Target, magnesium-protoporphyrin O-methyltransferase from Actinomycetes: MPTWKEITTRNPDHSQNYADRWDRIAAEGNDIYGEARLVDAIAPRHARILDAGCGQGRIGGYLAERGHDVVGVDLDPLLIDIARHRYPEASWKVADLAERIDVEPGFQVGVCAGNVLTFLAPAERPLALKHLYEVMAPGSRLLVGFGAGRGYPFPAFLEHAEAAGFEVSQQFSSWDLEPMKPNAGFLVAELRK

Starting minibinder: MTFDEIAELAFYRWAEVNGVDPKDHSVEDFAEMLRGYGYYEVDMFFFDQGIDDLLELLKEHVR

Folding the sequences together gives this model.
């Protein structure tokens, strides 16, 4: 599977098309906030939350509207610009997870949804998990979700998460907490620092 | 077309896009993987793979 950098280099319109795709899904009456509701449910009130790979702010914006102190990071500057316009109450920064994430650390809760790690090169995936570990607070919770068939085997992800220092405390097959099972098409992992 | 027929088309397109030998994989496992996605996650899977031309057919089955 090509990386986000490869996709957007080949097609300069892709970042806008991606944002428009989410907008179209929502305009058709579909719920696009399941991940955000789960994060809100587990977070303390007014939590300091990291939205890692935030895109145009779909999840982080929802959380900011619930009174959380949200920092969103994404490598795509067009998506970050959209997030800044839509959700000025949150903080949005261009950052590559494969590099040091230059934000104030100490996040109580983090979310990495929308298949974010699958858009990194294979060698970048364990680096991203190490960098996420570094910015999360002790005792914090990081939720990571992505689908099968995107070039990131679930066992490899779990090994990388443990190698980064996280405990893999829970595994589900969906953002609404269906049990993990053999041949599941989706993984939502709770990682603890 | 049935969900399984659409999933088979998507499987071969997915294998081509990802440079994967289709003989090393199962159409049935791929179809089951897609059933495990939620609605917008399937939409985004097809969009992300550049096979969203198949989405009109798939929308007829997820309604």
């Amino acid at each position: 599977m090509p990386t986000w950098k490869e996709i957007t280099t080949r097609n300069p319109d892709h970042s806008q098309n991606y944002a428009d795709r989410w907008d179209r899904i929502a305009a058709e009456g579909n719920d696009i906030y399941g991940e955000a509701r789960l994060v809100d449910a587990i977070a303390p009130r007014h939590a300091r939350i990291l939205d890692a790979g935030c895109g145009q702010g779909r999840i982080g914006g929802y959380l900011a509207e619930r009174g959380h102190d949200v920092v969103g990071v994404d490598l795509d500057p067009l998506l970050i610009d959209i997030a800044r316009h839509r959700y000025p109450e949150a903080s949005w920064k261009v950052a590559d997870l494969a590099e040091r994430i230059d934000v104030e650390p100490g996040f109580q809760v983090g979310v990495c949804a929308g298949n974010v790690l699958t858009f990194l090169a294979p060698a970048e995936r364990p680096l991203a998990l190490k960098h996420l570990y570094e910015v999360m607070a002790p005792g914090s919770r990081l939720l990571v979700g992505f689908g099968a068939g995107r070039g990131y085997p679930f066992p490899a992800f779990l090994e990388h998460a443990e190698a980064a220092g996280f405990e893999v405390s829970q595994q589900f097959s969906s953002w609404d907490l269906e049990p993990m099972k053999p041949n599941a098409g989706f993984l939502v992992a709770e990682l603890r620092k | 077309m049935t969900f399984d027929e659409i999933a088979e088309l998507a499987f071969y397109r997915w294998a081509e896009v990802n440079g994967v030998d289709p003989k090393d994989h199962s159409v049935e496992d791929f179809a089951e993987m897609l059933r495990g996605y939620g609605y917008y996650e399937v939409d985004m899977f097809f969009f992300d793979q550049g096979i969203d031309d198949l989405l009109e057919l798939l929308k007829e089955h997820v309604r």

All structures and outcomes here are model predictions, not experimental results.

## Candidate 1

What do Y39L, M44Y and F45Y do in binder helix 3?

Predicted affinity falls, so the start remains the template, the best design so far. M44 originally nestles among target Y18, R21, W22 and I25. Tyrosine may fit less comfortably, but no reliable pose confirms this.

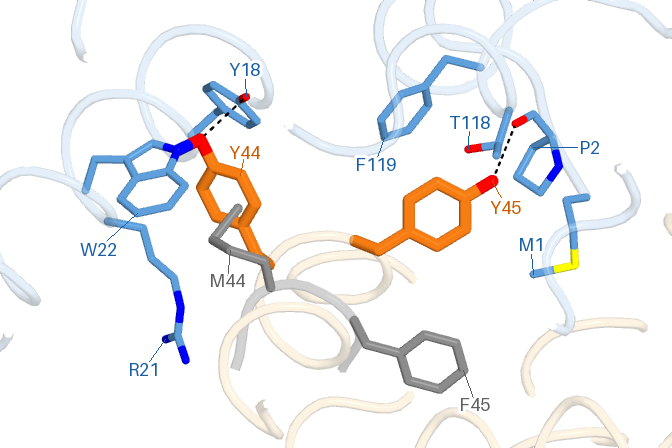
M44Y and F45Y (old side chains gray, new orange) near target Y18, R21 and W22 (blue). These views use one predicted model apiece and draw its polar contacts as dashes; only those that persist from model to model count as bonds in the text.

## Candidate 2

How do N18E, Y39V, M44W and F45I fare?

The predicted loss is large. The mutations replace binder residues touching target M1, N30, W22 and R150, but an uncertain pose leaves the cause open.

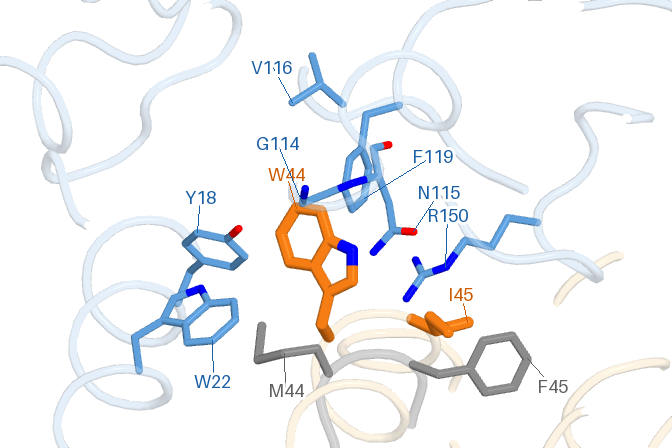
M44W and F45I, overlaid on the template's pose, near target Y18, W22 and R150.

## Candidate 3

What follows from Y37K, E41D and F45V?

This candidate is predicted to bind worse. The template's loop residue Y37 hydrogen-bonds to target R150 and the A148 backbone; what its replacement does cannot be modelled reliably.

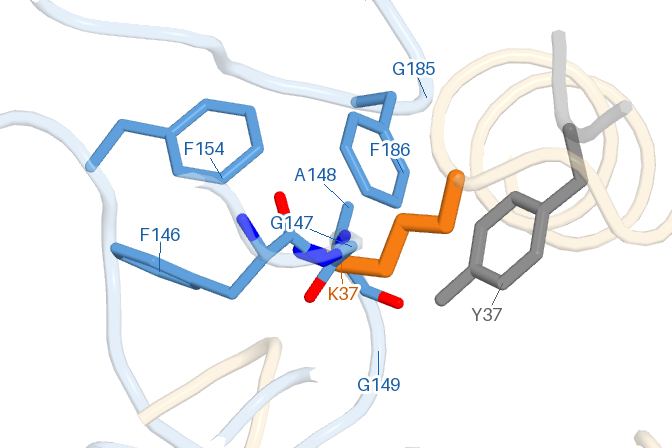
Y37K, overlaid on the template's pose, near target A148 and G185.

## Candidate 4

What about Y37I, E41V, F45L and D48T?

Predicted affinity falls sharply. The pose is uncertain, but isoleucine cannot supply Y37's side-chain hydrogen bonds, nor threonine D48's salt bridge to target R150.

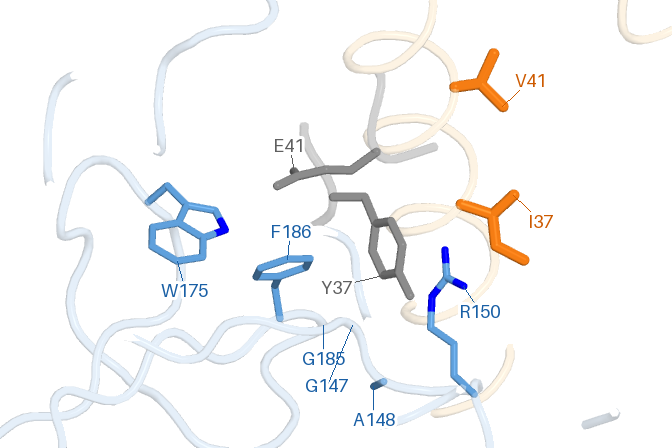
Y37I and E41V, overlaid on the template's pose, near target R150 and F186.

## Candidate 5

How do N18M, D43E and Q49F affect binding?

They bring a large predicted gain and enter the template. M18 in helix 1 trades a hydrogen bond to target M1's backbone for packing against M1 and R150. F49 in helix 3 joins it where glutamine only grazed, while E43 keeps the salt bridge to target R21. Added nonpolar contact plausibly helps, though no mutation is tested alone.

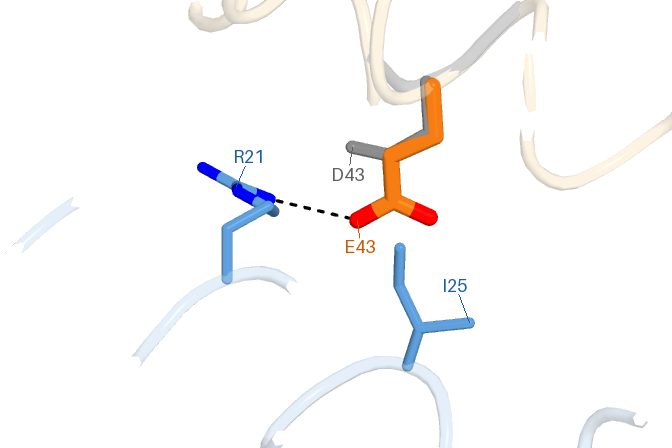
D43E beside target R21 and I25.

## Candidate 6

What happens with M18V, Y37M, E43M and K59L?

The design is predicted to bind far more weakly, and its pose shifts. Salt bridges to target R21 and E28 disappear, as do the binder loop's hydrogen bonds to A148 and R150. Nonpolar side chains cannot replace these links, which probably contributes.

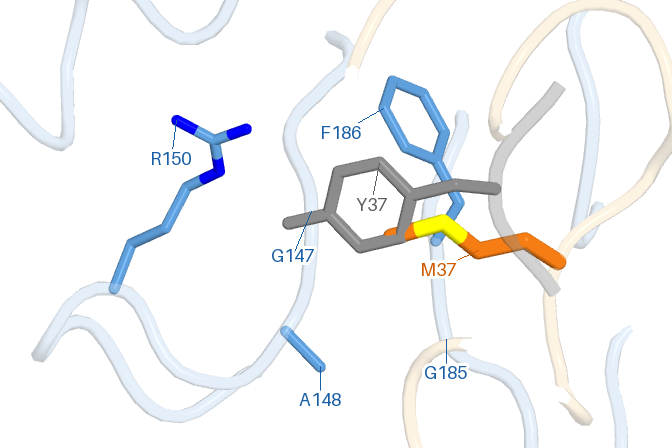
Y37M near target A148, R150 and G185.

## Candidate 7

Where do Y40I and L55W lead?

Predicted affinity rises, making this the template. I40 in helix 3 still touches target W22 and I25 but gives up tyrosine's contacts with D31, I32 and E35. W55 in helix 4 finds no lasting partner, so the contacts do not readily explain the gain.

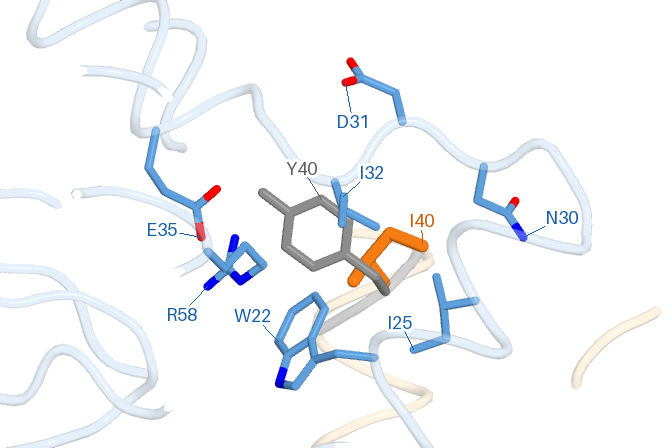
Y40I near target W22, I25 and E35.

## Candidate 8

How do G36S, I40Y, E43D and H61L compare?

Predicted affinity is essentially unchanged, and the template stays. Y40 regains its hydrogen bond to target E35, D43 still pairs with R21, and neither S36 nor L61 steadily engages the target. Either acid seems acceptable at binder position 43.

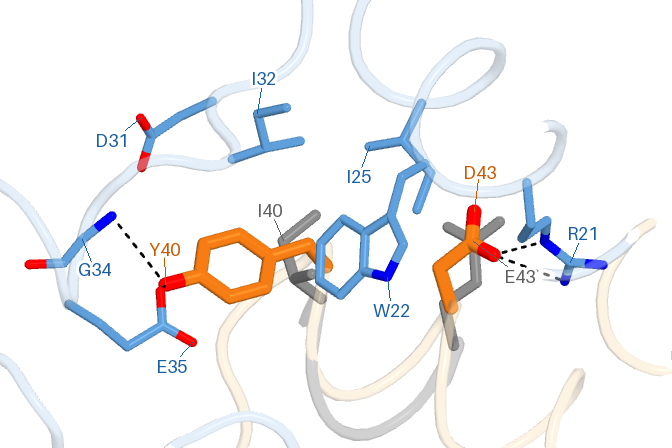
I40Y and E43D near target R21, W22 and E35.

## Candidate 9

And if I40Y comes with E32K?

Predicted binding holds level, so neither is kept. K32 in helix 2 makes no stable contact, while Y40 again reaches target D31, I32 and E35. This suggests that Y40I alone does not explain candidate 7.

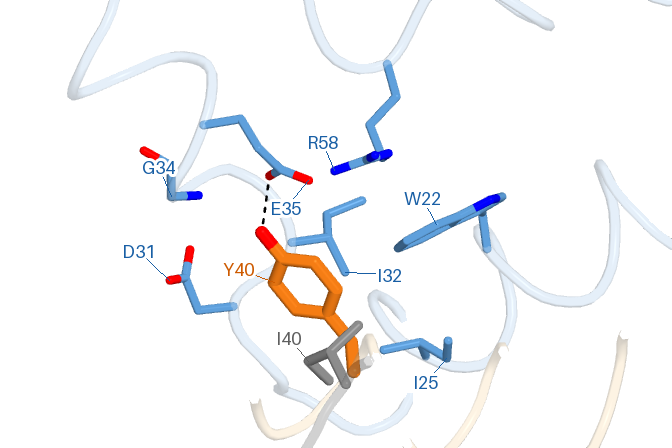
I40Y near target D31, I32 and E35.

## Candidate 10

What do M18Y, M33H and Y37T bring?

The result is a predicted loss. Binder Y18 gains a hydrogen bond to target G151's backbone, but H33 loses methionine's packing against A148 and G149. T37 seems too short to hydrogen-bond to target A148.

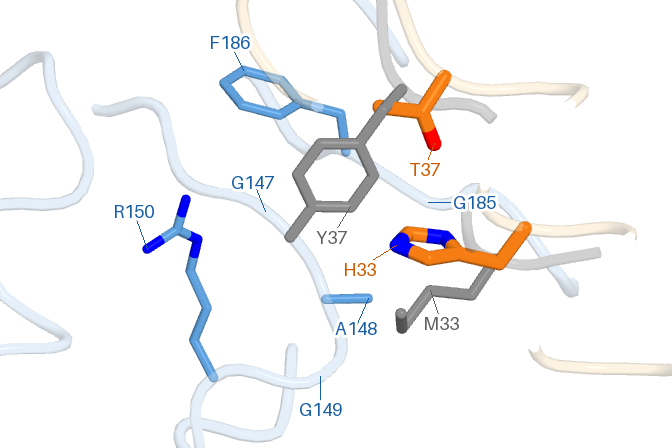
Y37T and M33H near target A148, G149 and G185.

## Candidate 11

How does the binder respond to M33R, G36N and E41M?

It is predicted to bind much worse. R33 in helix 2 only brushes target A148 and G149, and binder Y37 loses its hydrogen bond to R150. These losses may outweigh N36's new bond to target N183's backbone.

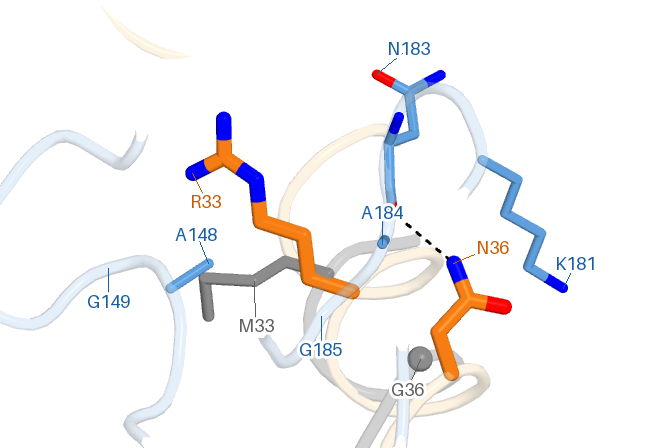
M33R and G36N near target A148, G149 and N183.

## Candidate 12

What comes of R35K, Y37K, E41Q and I51M?

This candidate is predicted to bind more tightly and becomes the template. K37 gives up some ring contacts but hydrogen-bonds to the backbones of target A148 and G185. Q41 stays against F186 while removing a negative charge near target E35, perhaps easing repulsion. K35 and M51 lack steady contacts. Y37K also appears in candidate 3's loss, so its companions seem to matter.

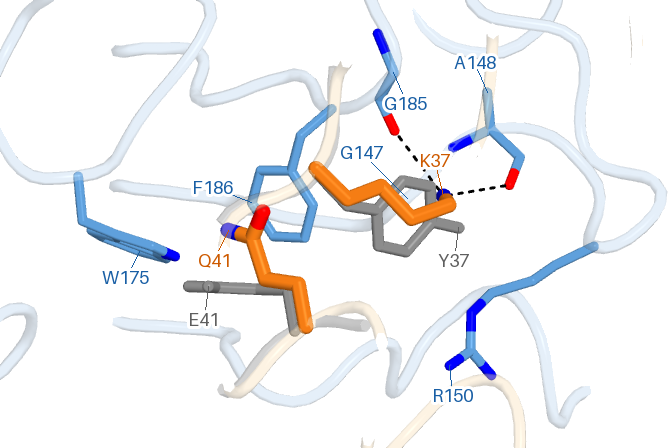
Y37K and E41Q near target A148, G185 and F186.

## Candidate 13

What is the effect of K37Y, I40F and M44W?

Predicted affinity drops. Y37 lacks lysine's hydrogen bond to target G185, and F40 exchanges target W22 for N30. W44 keeps methionine's partners and adds I25, but the two enlarged side chains may crowd this patch.

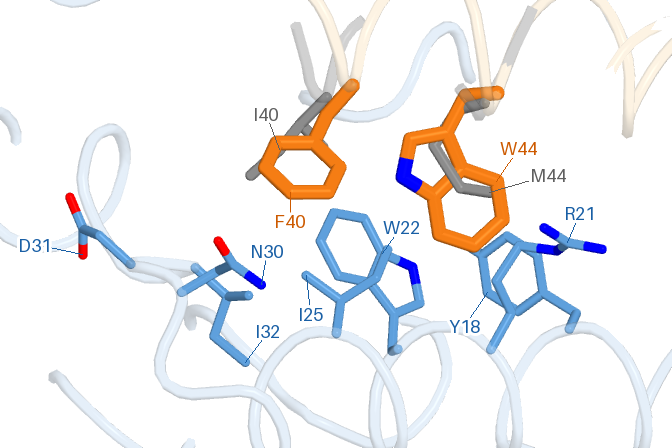
M44W and I40F near target Y18, W22 and I25.

## Candidate 14

How do F45Y and F47V fare in helix 3?

Together they give a predicted loss. F47 spans target H14, N17, Y18 and R21, whereas valine reaches only R21. Y45's added hydrogen bond to target G149's backbone apparently cannot compensate.

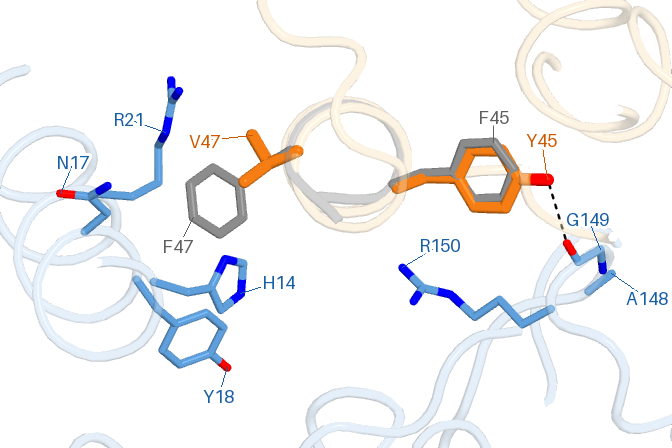
F45Y and F47V near target H14, Y18, R21 and G149.

## Candidate 15

What changes with K37M, I40A and E56M?

The design is predicted to bind more weakly. Lacking lysine's amino group, M37 loses the hydrogen bonds to target A148 and G185, a likely cost. A40 still touches target W22 and I25, and M56 has no consistent partner.

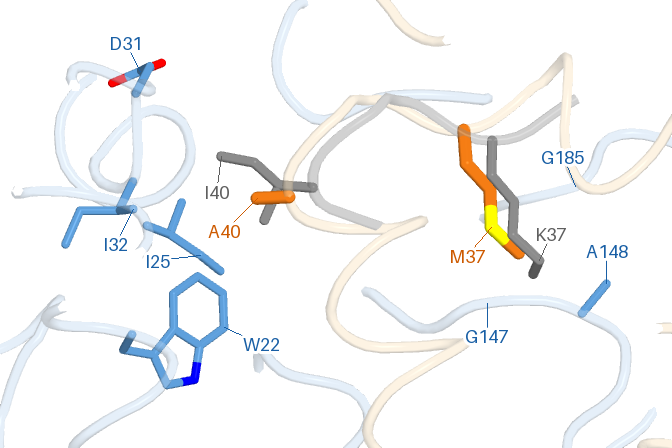
I40A and K37M near target W22, I25, A148 and G185.

## Candidate 16

What results from Y39F and I40L?

Predicted affinity hardly moves, and the template stands. Binder position 39 is peripheral before and after. L40 keeps target I25 while swapping W22 for N30, so losing that W22 contact need not be costly.

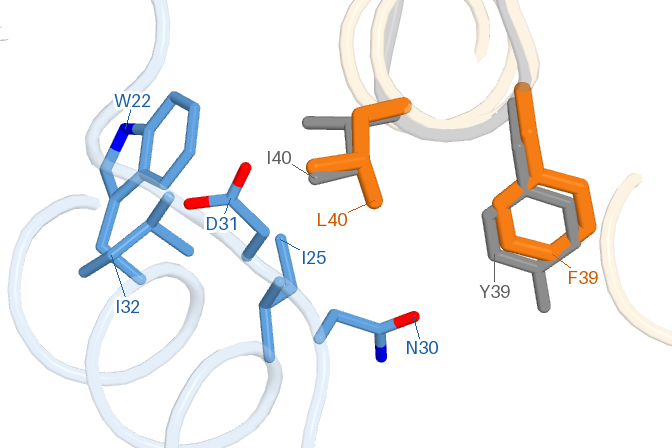
I40L and Y39F near target W22, I25 and N30.

## Candidate 17

Where do L9Q, K37Q and E43P take the design?

Predicted affinity falls steeply. Q37 preserves lysine's hydrogen bonds, and Q9 lies outside the interface. Suspicion rests on P43, which removes salt bridges to target R21 and R24 and may distort helix 3.

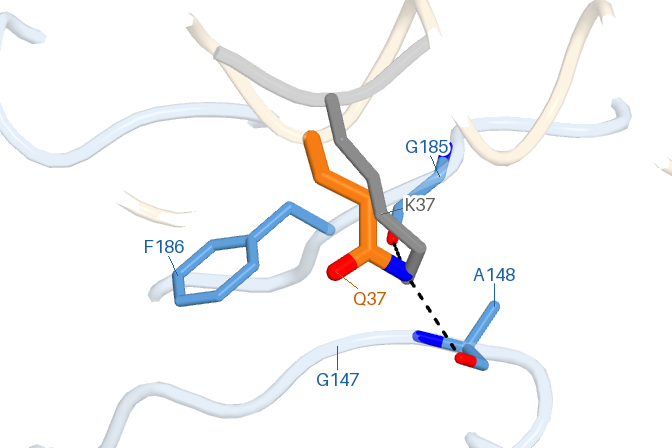
K37Q near target A148 and G185.

## Candidate 18

What do Y39L, E43L and F47Y do?

The candidate is predicted to bind worse. L43 still touches target I25 but cannot pair with R21 or R24, and Y47 retains only R21 of phenylalanine's partners. Either loss could matter; L39 merely skims target N30, as tyrosine does.

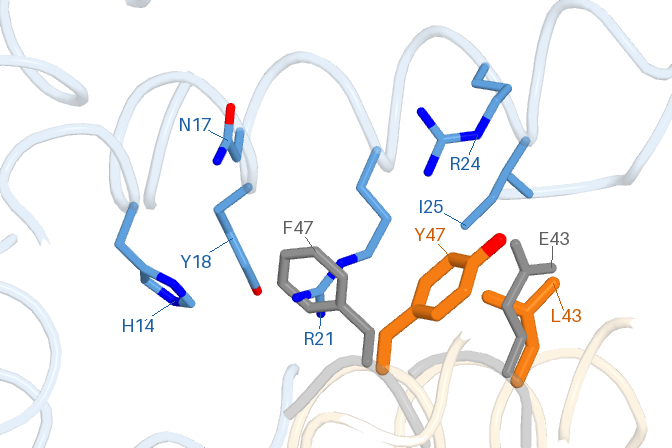
F47Y and E43L near target Y18, R21, R24 and I25.

## What this target wants

Candidate 12 is best overall, predicted to bind far better than the start: MTFDEIAELAFYRWAEVMGVDPKDHSVEDFAEMLKGKGYIQVEMFFFDFGMDDLWELLKEHVR

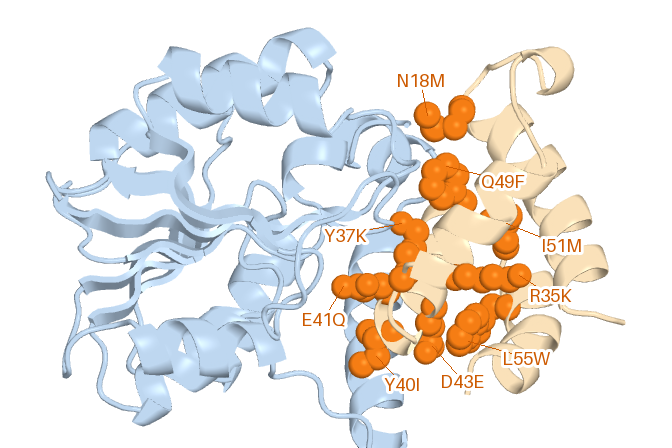
The final complex, with the target pale blue, the binder pale orange and side chains that differ from the start as orange spheres.

The predictions favor an interface centred on binder helix 3, with M44 and F47 against the target helix bearing Y18 and R21. Beside target I25, binder position 40 accepts isoleucine, leucine or tyrosine. Acids at binder positions 43 and 52 meet target R21, while D48 pairs with R150 and the nonpolar M18, F45 and F49 pack around it.

They also favor methionine at binder position 33, a long hydrogen-bond donor at 37 that reaches target A148's backbone, and possibly neutral glutamine at 41, near target E35.

Predicted losses accompany proline or other nonpolar residues at binder position 43, large aromatics at 44, short or purely nonpolar side chains at 37, and replacement of M33 or F47. Because the mutations come in groups, each preference remains an inference.